User: What is the target, and where does the binder sit?

Reply: The target is a secreted protein, or possibly one domain of it. A 91-residue minibinder pairs one of its strands with a target strand and reaches the neighboring helices.

User: These are the sequences.

Target: MTTYVITIPGTFLRDPSDDVRSALVRLLRPADPHHTSLGQQEDLDLLTVNDDNTFSIRLEVTADDSRNAEEDAKRTAASALREAGFAPDEAPLGPATVTGIDNQA

Starting binder: LPLYAVVIIKNKDGKEFEETGELIDGKAKIIIKVDDRIFTIDYELNKKGIAKMLIVDNKGNTQTVYIRQKINAPPVSFSWLGLEWYVSLKQ

In silico complex, binder last:
């Protein structure tokens, strides 16, 4: 019943092309945190890719608690990376964390 | 009336640790010791009722969380570092 923003860090061990990055954004767009009032914050962008090929994916998830939200968000991110052509060892994900909580009913 | 940010942290044993900070110009700093960790929390509330919490501990962990806060509403909760966090805004 709570809307969370979950941040999932990762590292591209194989460089993403512009087309792959666009595909990731398209696949993840339904969970873009900018759909919540919290999403107005600049630190809650759907995808950030740093110069060292580390990245952060931020997803809006509705769940009963933060642990379920983290698990769901990580599965969504992993599925999108796989569909965009990354095997799990080509873009390994780190621990998910809560970075936004919107209790608005 | 003055506003206070209230942070309660519950460890694995169910022990609760509580600290508060008064908001001055929408900002509070809270320092809370939980077991062997010391957390420093910069809490900043904007005019839309969204609090930005920048949390740093003494072991190199850092976290930023954005939380919708309503005055005197029940605490908002999340899990981090194996701890349960409860955050509220009191007047």

How do they meet?

Reply: Binder strand 6 forms backbone hydrogen bonds with target Thr99 and Ile101. Strand 5 faces the target's helix around Leu38, while strand 7 touches target Val98, Ile101 and Ser66. All structures and binding effects here are computed, and none has been tested experimentally. Each variant is compared with the template, the best design so far.

User: Is the K12D/Y66S variant predicted to bind worse than the starting design?

Reply: No, it is predicted to bind better, and becomes the template. On binder strand 6, Tyr66 lies against target Gln41, Asp43 and Leu44. Serine keeps the backbone pairing and hydrogen-bonds to target Glu42. The binder loses its bonds to target Asp43, but its Lys48 and Ile50 gain contact with target Gln41. A smaller side chain may let the helix settle closer. Binder loop position 12 makes no steady contact either way, though its effect is not isolated.

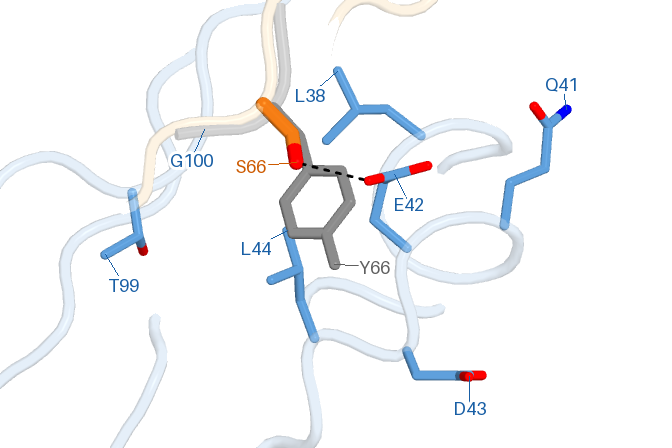
Y66S near target Gln41, Glu42, Asp43 and Leu44, with the old side chain gray, the new one orange and target residues blue. The close-ups each come from a single predicted structure, whose polar contacts are dashed; the text follows the consensus of the predictions, so the two can differ.

User: Does K48H/R68E sacrifice predicted binding strength?

Reply: Yes, a great deal, and no reliable pose emerges. In the template, binder loop residue Lys48 touches target Gln41, while Arg68 on strand 6 hydrogen-bonds to target Ser37 and forms a salt bridge with target Asp102. Glutamate could repel that aspartate, although K48H may contribute too.

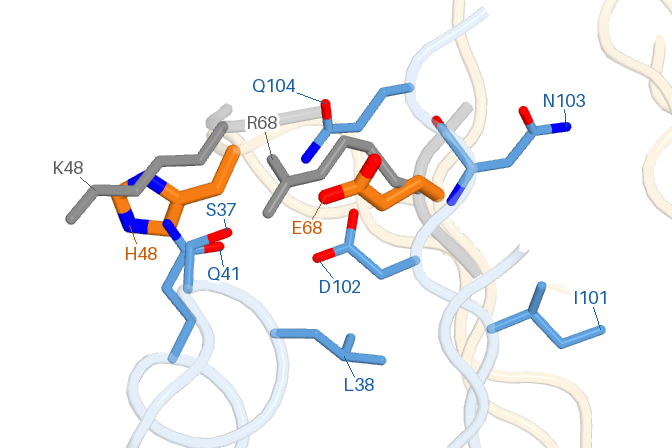
R68E and K48H near target Ser37, Gln41 and Asp102.

User: Would the K48N/S77E/S79D variant be expected to outcompete the template?

Reply: Plausibly not; they look evenly matched, so the template stays. Binder Asn48 adds a hydrogen bond to target Gln41. On strand 7, Glu77 gains a backbone-mediated bond to target Tyr4, and Asp79 a salt bridge with target Arg67. These extra polar contacts bring no net gain, perhaps because water competes for them.

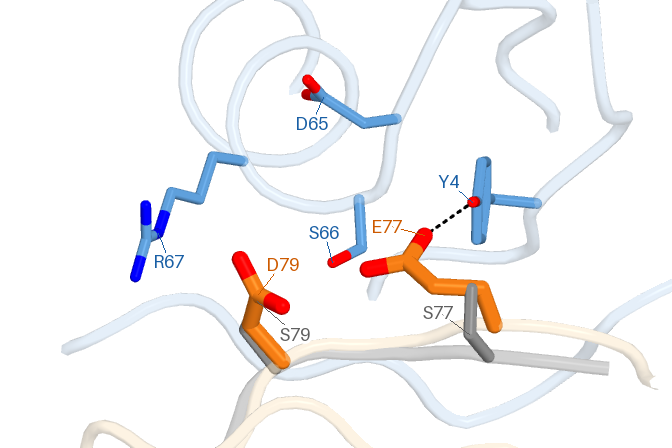
S79D and S77E near target Tyr4, Ser66 and Arg67.

User: With K52R/Q63N, does the modeled binder become less sticky?

Reply: No, it is predicted to be stickier, and becomes the template. On binder strand 5, Arg52 keeps lysine's salt bridge with target Glu42. On strand 6, Asn63 keeps glutamine's hydrogen bond to the target Val98 backbone, while binder Val65 loses contact with that valine. The contacts do not explain the gain, though arginine's broad charged group may engage glutamate better.

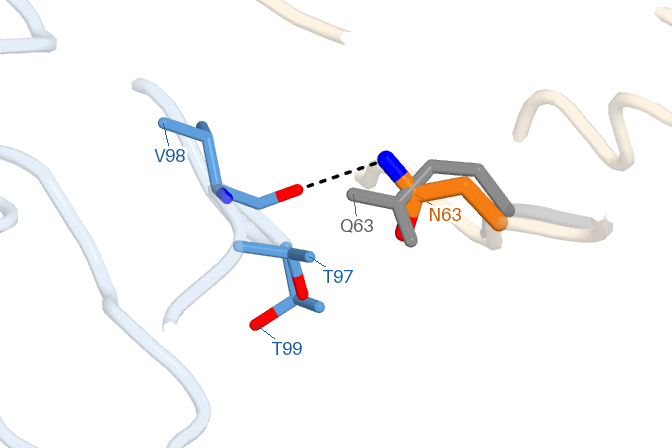
Q63N beside target Thr97, Val98 and Thr99.

User: Is R52K/S66G expected to bind worse than the template?

Reply: Yes, far worse in the prediction. Binder Lys52 only grazes target Glu42, and Gly66 keeps the strand pairing but loses serine's hydrogen bond to that glutamate. Two links to one target residue go together, and glycine may also loosen the strand.

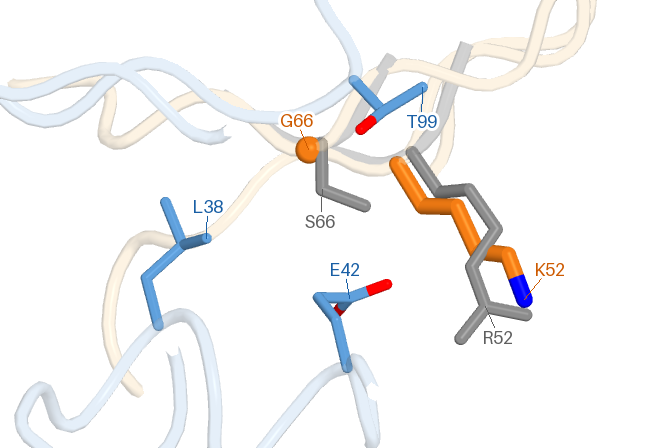
S66G and R52K near target Leu38, Glu42 and Thr99.

User: Does F78Y/S79E/G82Q cost any computed binding strength?

Reply: No, predicted strength improves, and this becomes the template. On binder strand 7, Tyr78 covers target Val98 and Ile101 as phenylalanine does. Glu79 adds a salt bridge with target Arg67, despite lying near the like-charged target Glu70. Binder loop position 82 makes no steady contact before or after. Elsewhere, binder Arg68 extends the backbone pairing to target Asn103, and binder Lys70 engages target Gln104 and Ala105. That longer interface may matter, since the earlier Asp79 variant has the salt bridge without a gain.

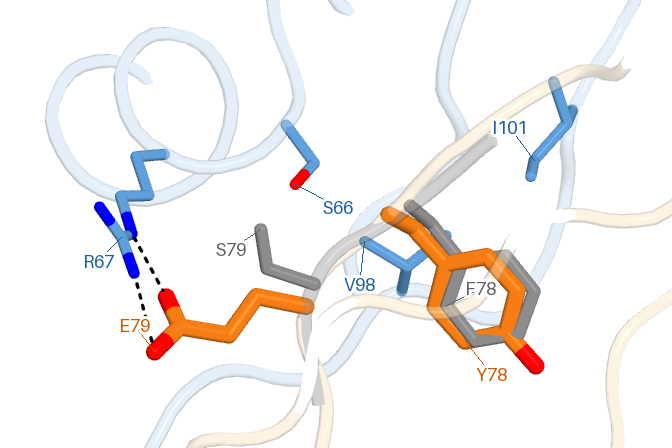
S79E and F78Y near target Ser66, Arg67, Val98 and Ile101.

User: Would R68W/V76T/S77I outcompete the template in the models?

Reply: No, plausibly it would lose. Binder Trp68 reaches target Leu38 but gives up arginine's bonds to target Ser37, Asp102 and Asn103. On strand 7, Thr76 gains a hydrogen bond to target Asn103, while Ile77, like serine, makes little contact. Binder Lys70 also loses its hydrogen bond to the target's loop. The new packing apparently fails to repay the lost polar bonds.

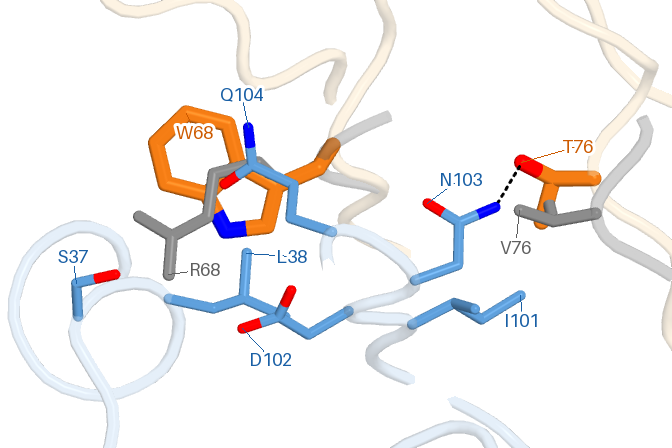
R68W and V76T near target Leu38, Asp102 and Asn103.

User: With N63R/R68N, is the binder predicted to be less sticky?

Reply: Yes, much less sticky in the model. Binder Arg63 rests against target Thr97 in place of asparagine's bond to the Val98 backbone. Binder Asn68 still hydrogen-bonds to target Asp102, but has no charge and no longer reaches target Ser37. Side-chain bonds are lost at both ends of strand 6, so either substitution could be responsible.

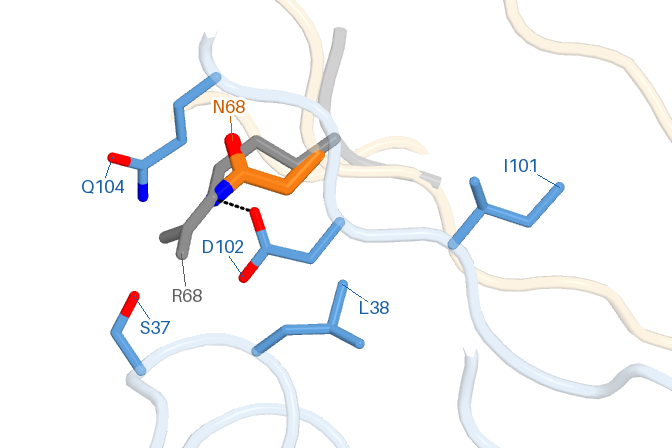
R68N near target Ser37, Ile101 and Asp102.

User: Is the R52K/N58S variant a worse binder by prediction?

Reply: Yes, it is predicted to be worse. Binder Lys52 retains the salt bridge with target Glu42, and binder loop position 58 has no steady contact in either form. Farther away, binder Arg68 and Lys70 lose bonds to target Asn103 and Gln104. The local contacts leave this unexplained, but it fits a preference for arginine at 52. The steeper drop with R52K/S66G suggests that binder Ser66 matters too.

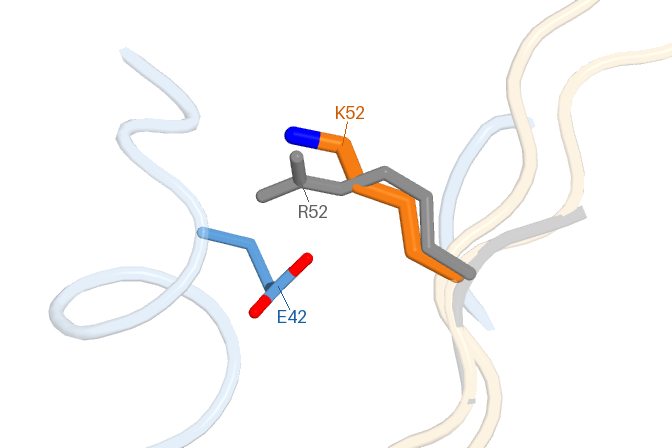
R52K beside target Glu42.

User: Does K70I/V76K give up modeled binding strength?

Reply: Yes, the predicted loss is large, with no dependable pose. In the template, binder loop residue Lys70 hydrogen-bonds to the target Gln104 backbone, and binder Val76 sits against target Ile101 and Asn103. Isoleucine's side chain cannot hydrogen-bond, and lysine at 76 would put a charge beside a hydrophobic surface. Either could hurt.

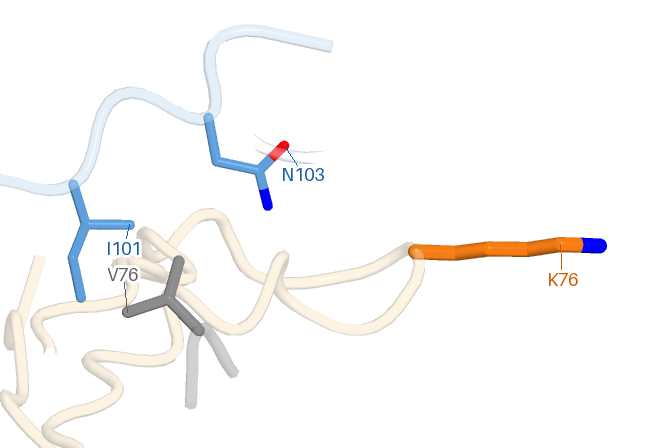
V76K, laid onto the earlier design's pose, near target Ile101 and Asn103.

User: Would I50V/R68H be expected to beat the template for the target?

Reply: No, it would plausibly lose. On binder strand 5, the shorter Val50 still touches target Leu38 and Glu42 but loses Gln41. Binder His68 keeps only the backbone pairing with target Ile101, and binder Lys70 loses its hydrogen bond. Thinner contact with both the helix and the strand's end may explain the decline.

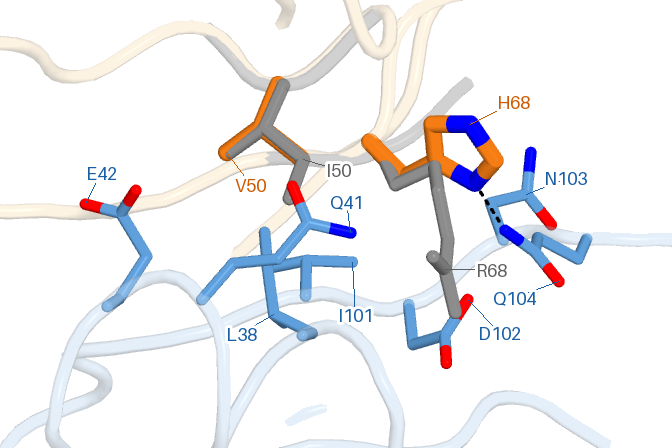
R68H and I50V near target Leu38, Gln41, Ile101 and Asp102.

User: With K48V/Y78T, does predicted stickiness fall?

Reply: Yes, the modeled binder is less sticky. Binder Val48 still touches target Gln41, and binder Thr78 still touches target Val98 and Ile101. However, binder Asn63 and Glu79 lose their hydrogen bonds to target Val98 and Ser66. An aromatic ring at 78 may brace this region better than threonine, though K48V cannot be excluded.

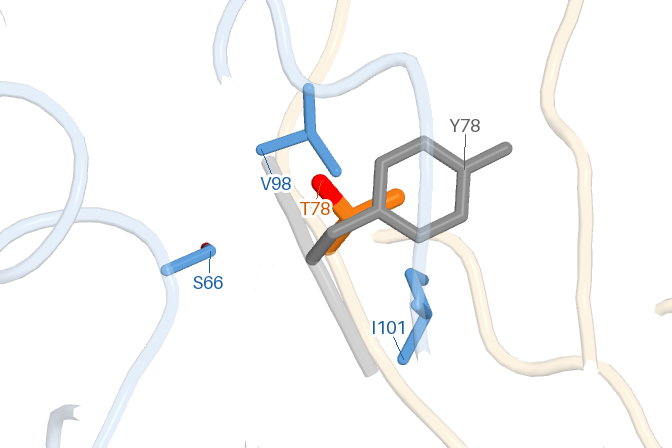
Y78T near target Ser66, Val98 and Ile101.

User: Is I50H/R52Y computed to bind worse than the template?

Reply: Yes, the prediction is far worse. Binder His50 keeps isoleucine's partners, and both it and binder Asn46 gain hydrogen bonds to target Glu42. But binder Tyr52 makes no steady contact, so the salt bridge disappears, as does binder Ser66's bond to that glutamate. The new bonds seem a poor replacement for the arginine and serine pair.

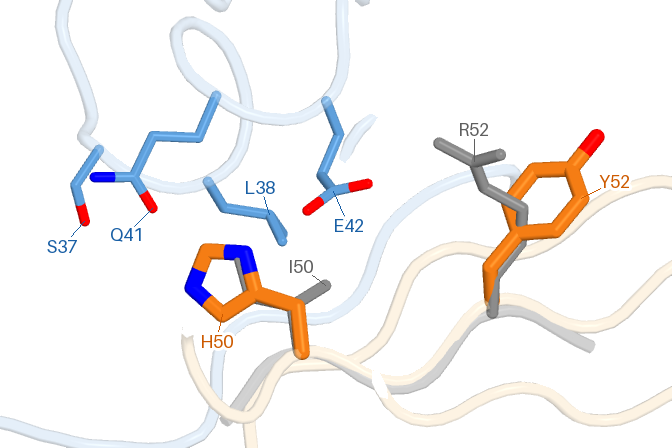
I50H and R52Y near target Leu38, Gln41 and Glu42.

User: Does N63L/R68H/K70S sacrifice expected binding strength?

Reply: No, predicted strength is about preserved, and the template stays. Binder Leu63 and Ser70 lose the hydrogen bonds to target Val98 and Gln104 and merely brush the surface. Binder His68 loses the salt bridge but still touches target Asp102 and, unlike in I50V/R68H, pairs with both target Ile101 and Asn103. The contacts do not readily explain the tie, but none of the three replaced side chains appears indispensable.

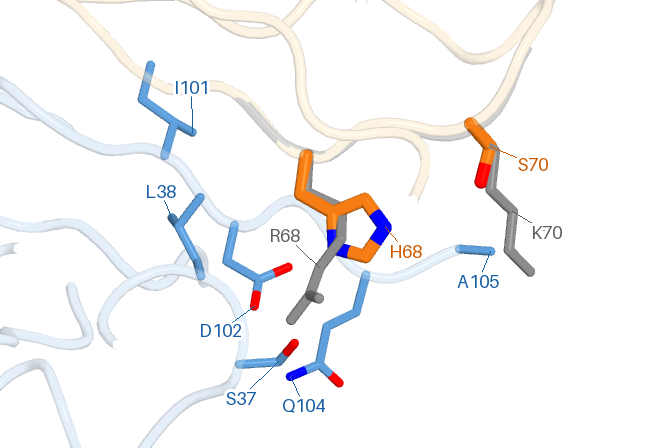
R68H and K70S near target Asp102, Gln104 and Ala105.

User: Would Q69T/E79R outcompete the template, going by the predictions?

Reply: Plausibly not; they look about level, so the template is kept. Binder loop position 69 goes from slight contact with target Asn103 to no steady contact. Binder Arg79 keeps the backbone-mediated bond to target Ser66 and still lies against target Arg67, now with a like charge. Tolerance of this reversal suggests that the salt bridge contributes little.

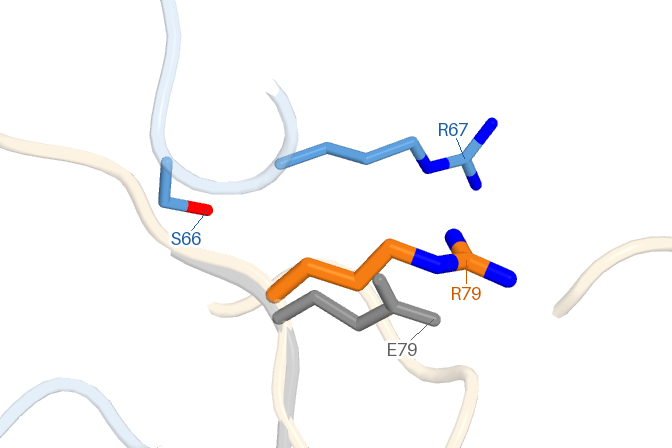
E79R beside target Ser66 and Arg67.

User: With N63G/S66P/Y78F, does the binder become less sticky in the model?

Reply: Yes, it is predicted to be far less sticky. Binder Gly63 has no steady contact, and binder Phe78 keeps target Ile101 but loses Val98. Binder Pro66 loses the hydrogen bond to target Glu42 and the backbone pairing with target Thr99. Proline lacks the amide hydrogen needed for pairing, making it the likeliest cause, though it is not tested alone.

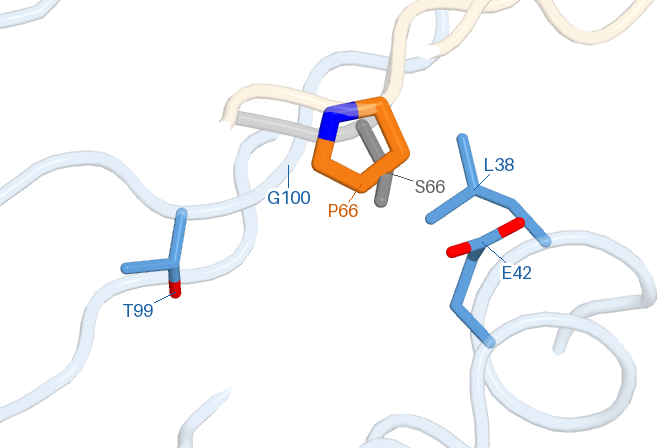
S66P near target Glu42, Thr99 and Gly100.

User: Which design is best overall?

Reply: The template carrying K12D/K52R/Q63N/Y66S/F78Y/S79E/G82Q. It is predicted to bind far better than the starting design, with a confidently modeled interface.

Final binder: LPLYAVVIIKNDDGKEFEETGELIDGKAKIIIKVDDRIFTIDYELNKKGIARMLIVDNKGNTNTVSIRQKINAPPVSYEWLQLEWYVSLKQ

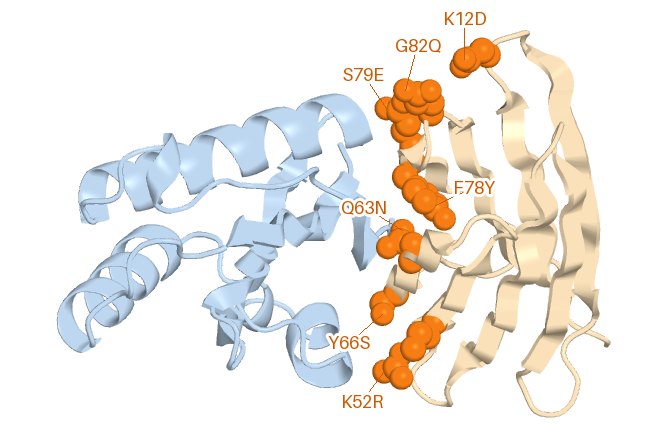
The whole final complex, with the target pale blue, the binder pale orange and side chains that differ from the start as orange spheres.

User: What does this target want from a binder?

Reply: The predictions favor binder strand 6 pairing with target Thr99, Ile101 and Asn103. They favor a small hydrogen-bonding serine at binder position 66 and arginine at 52, both engaging target Glu42, with isoleucine at 50 against the helix. Binder Val65, Ile67, Val76 and an aromatic ring at 78 supply hydrophobic cover around target Ile101. Arginine at binder position 68 suits target Ser37 and Asp102, although histidine is tolerated in one combination. Binder positions 63, 70 and 79 look more permissive.

Since the substitutions come in groups, individual effects remain inferences. The predictions disfavor glycine or proline at binder position 66, loss of the positive charge at 52, an acid at 68, lysine at 76 and threonine at 78.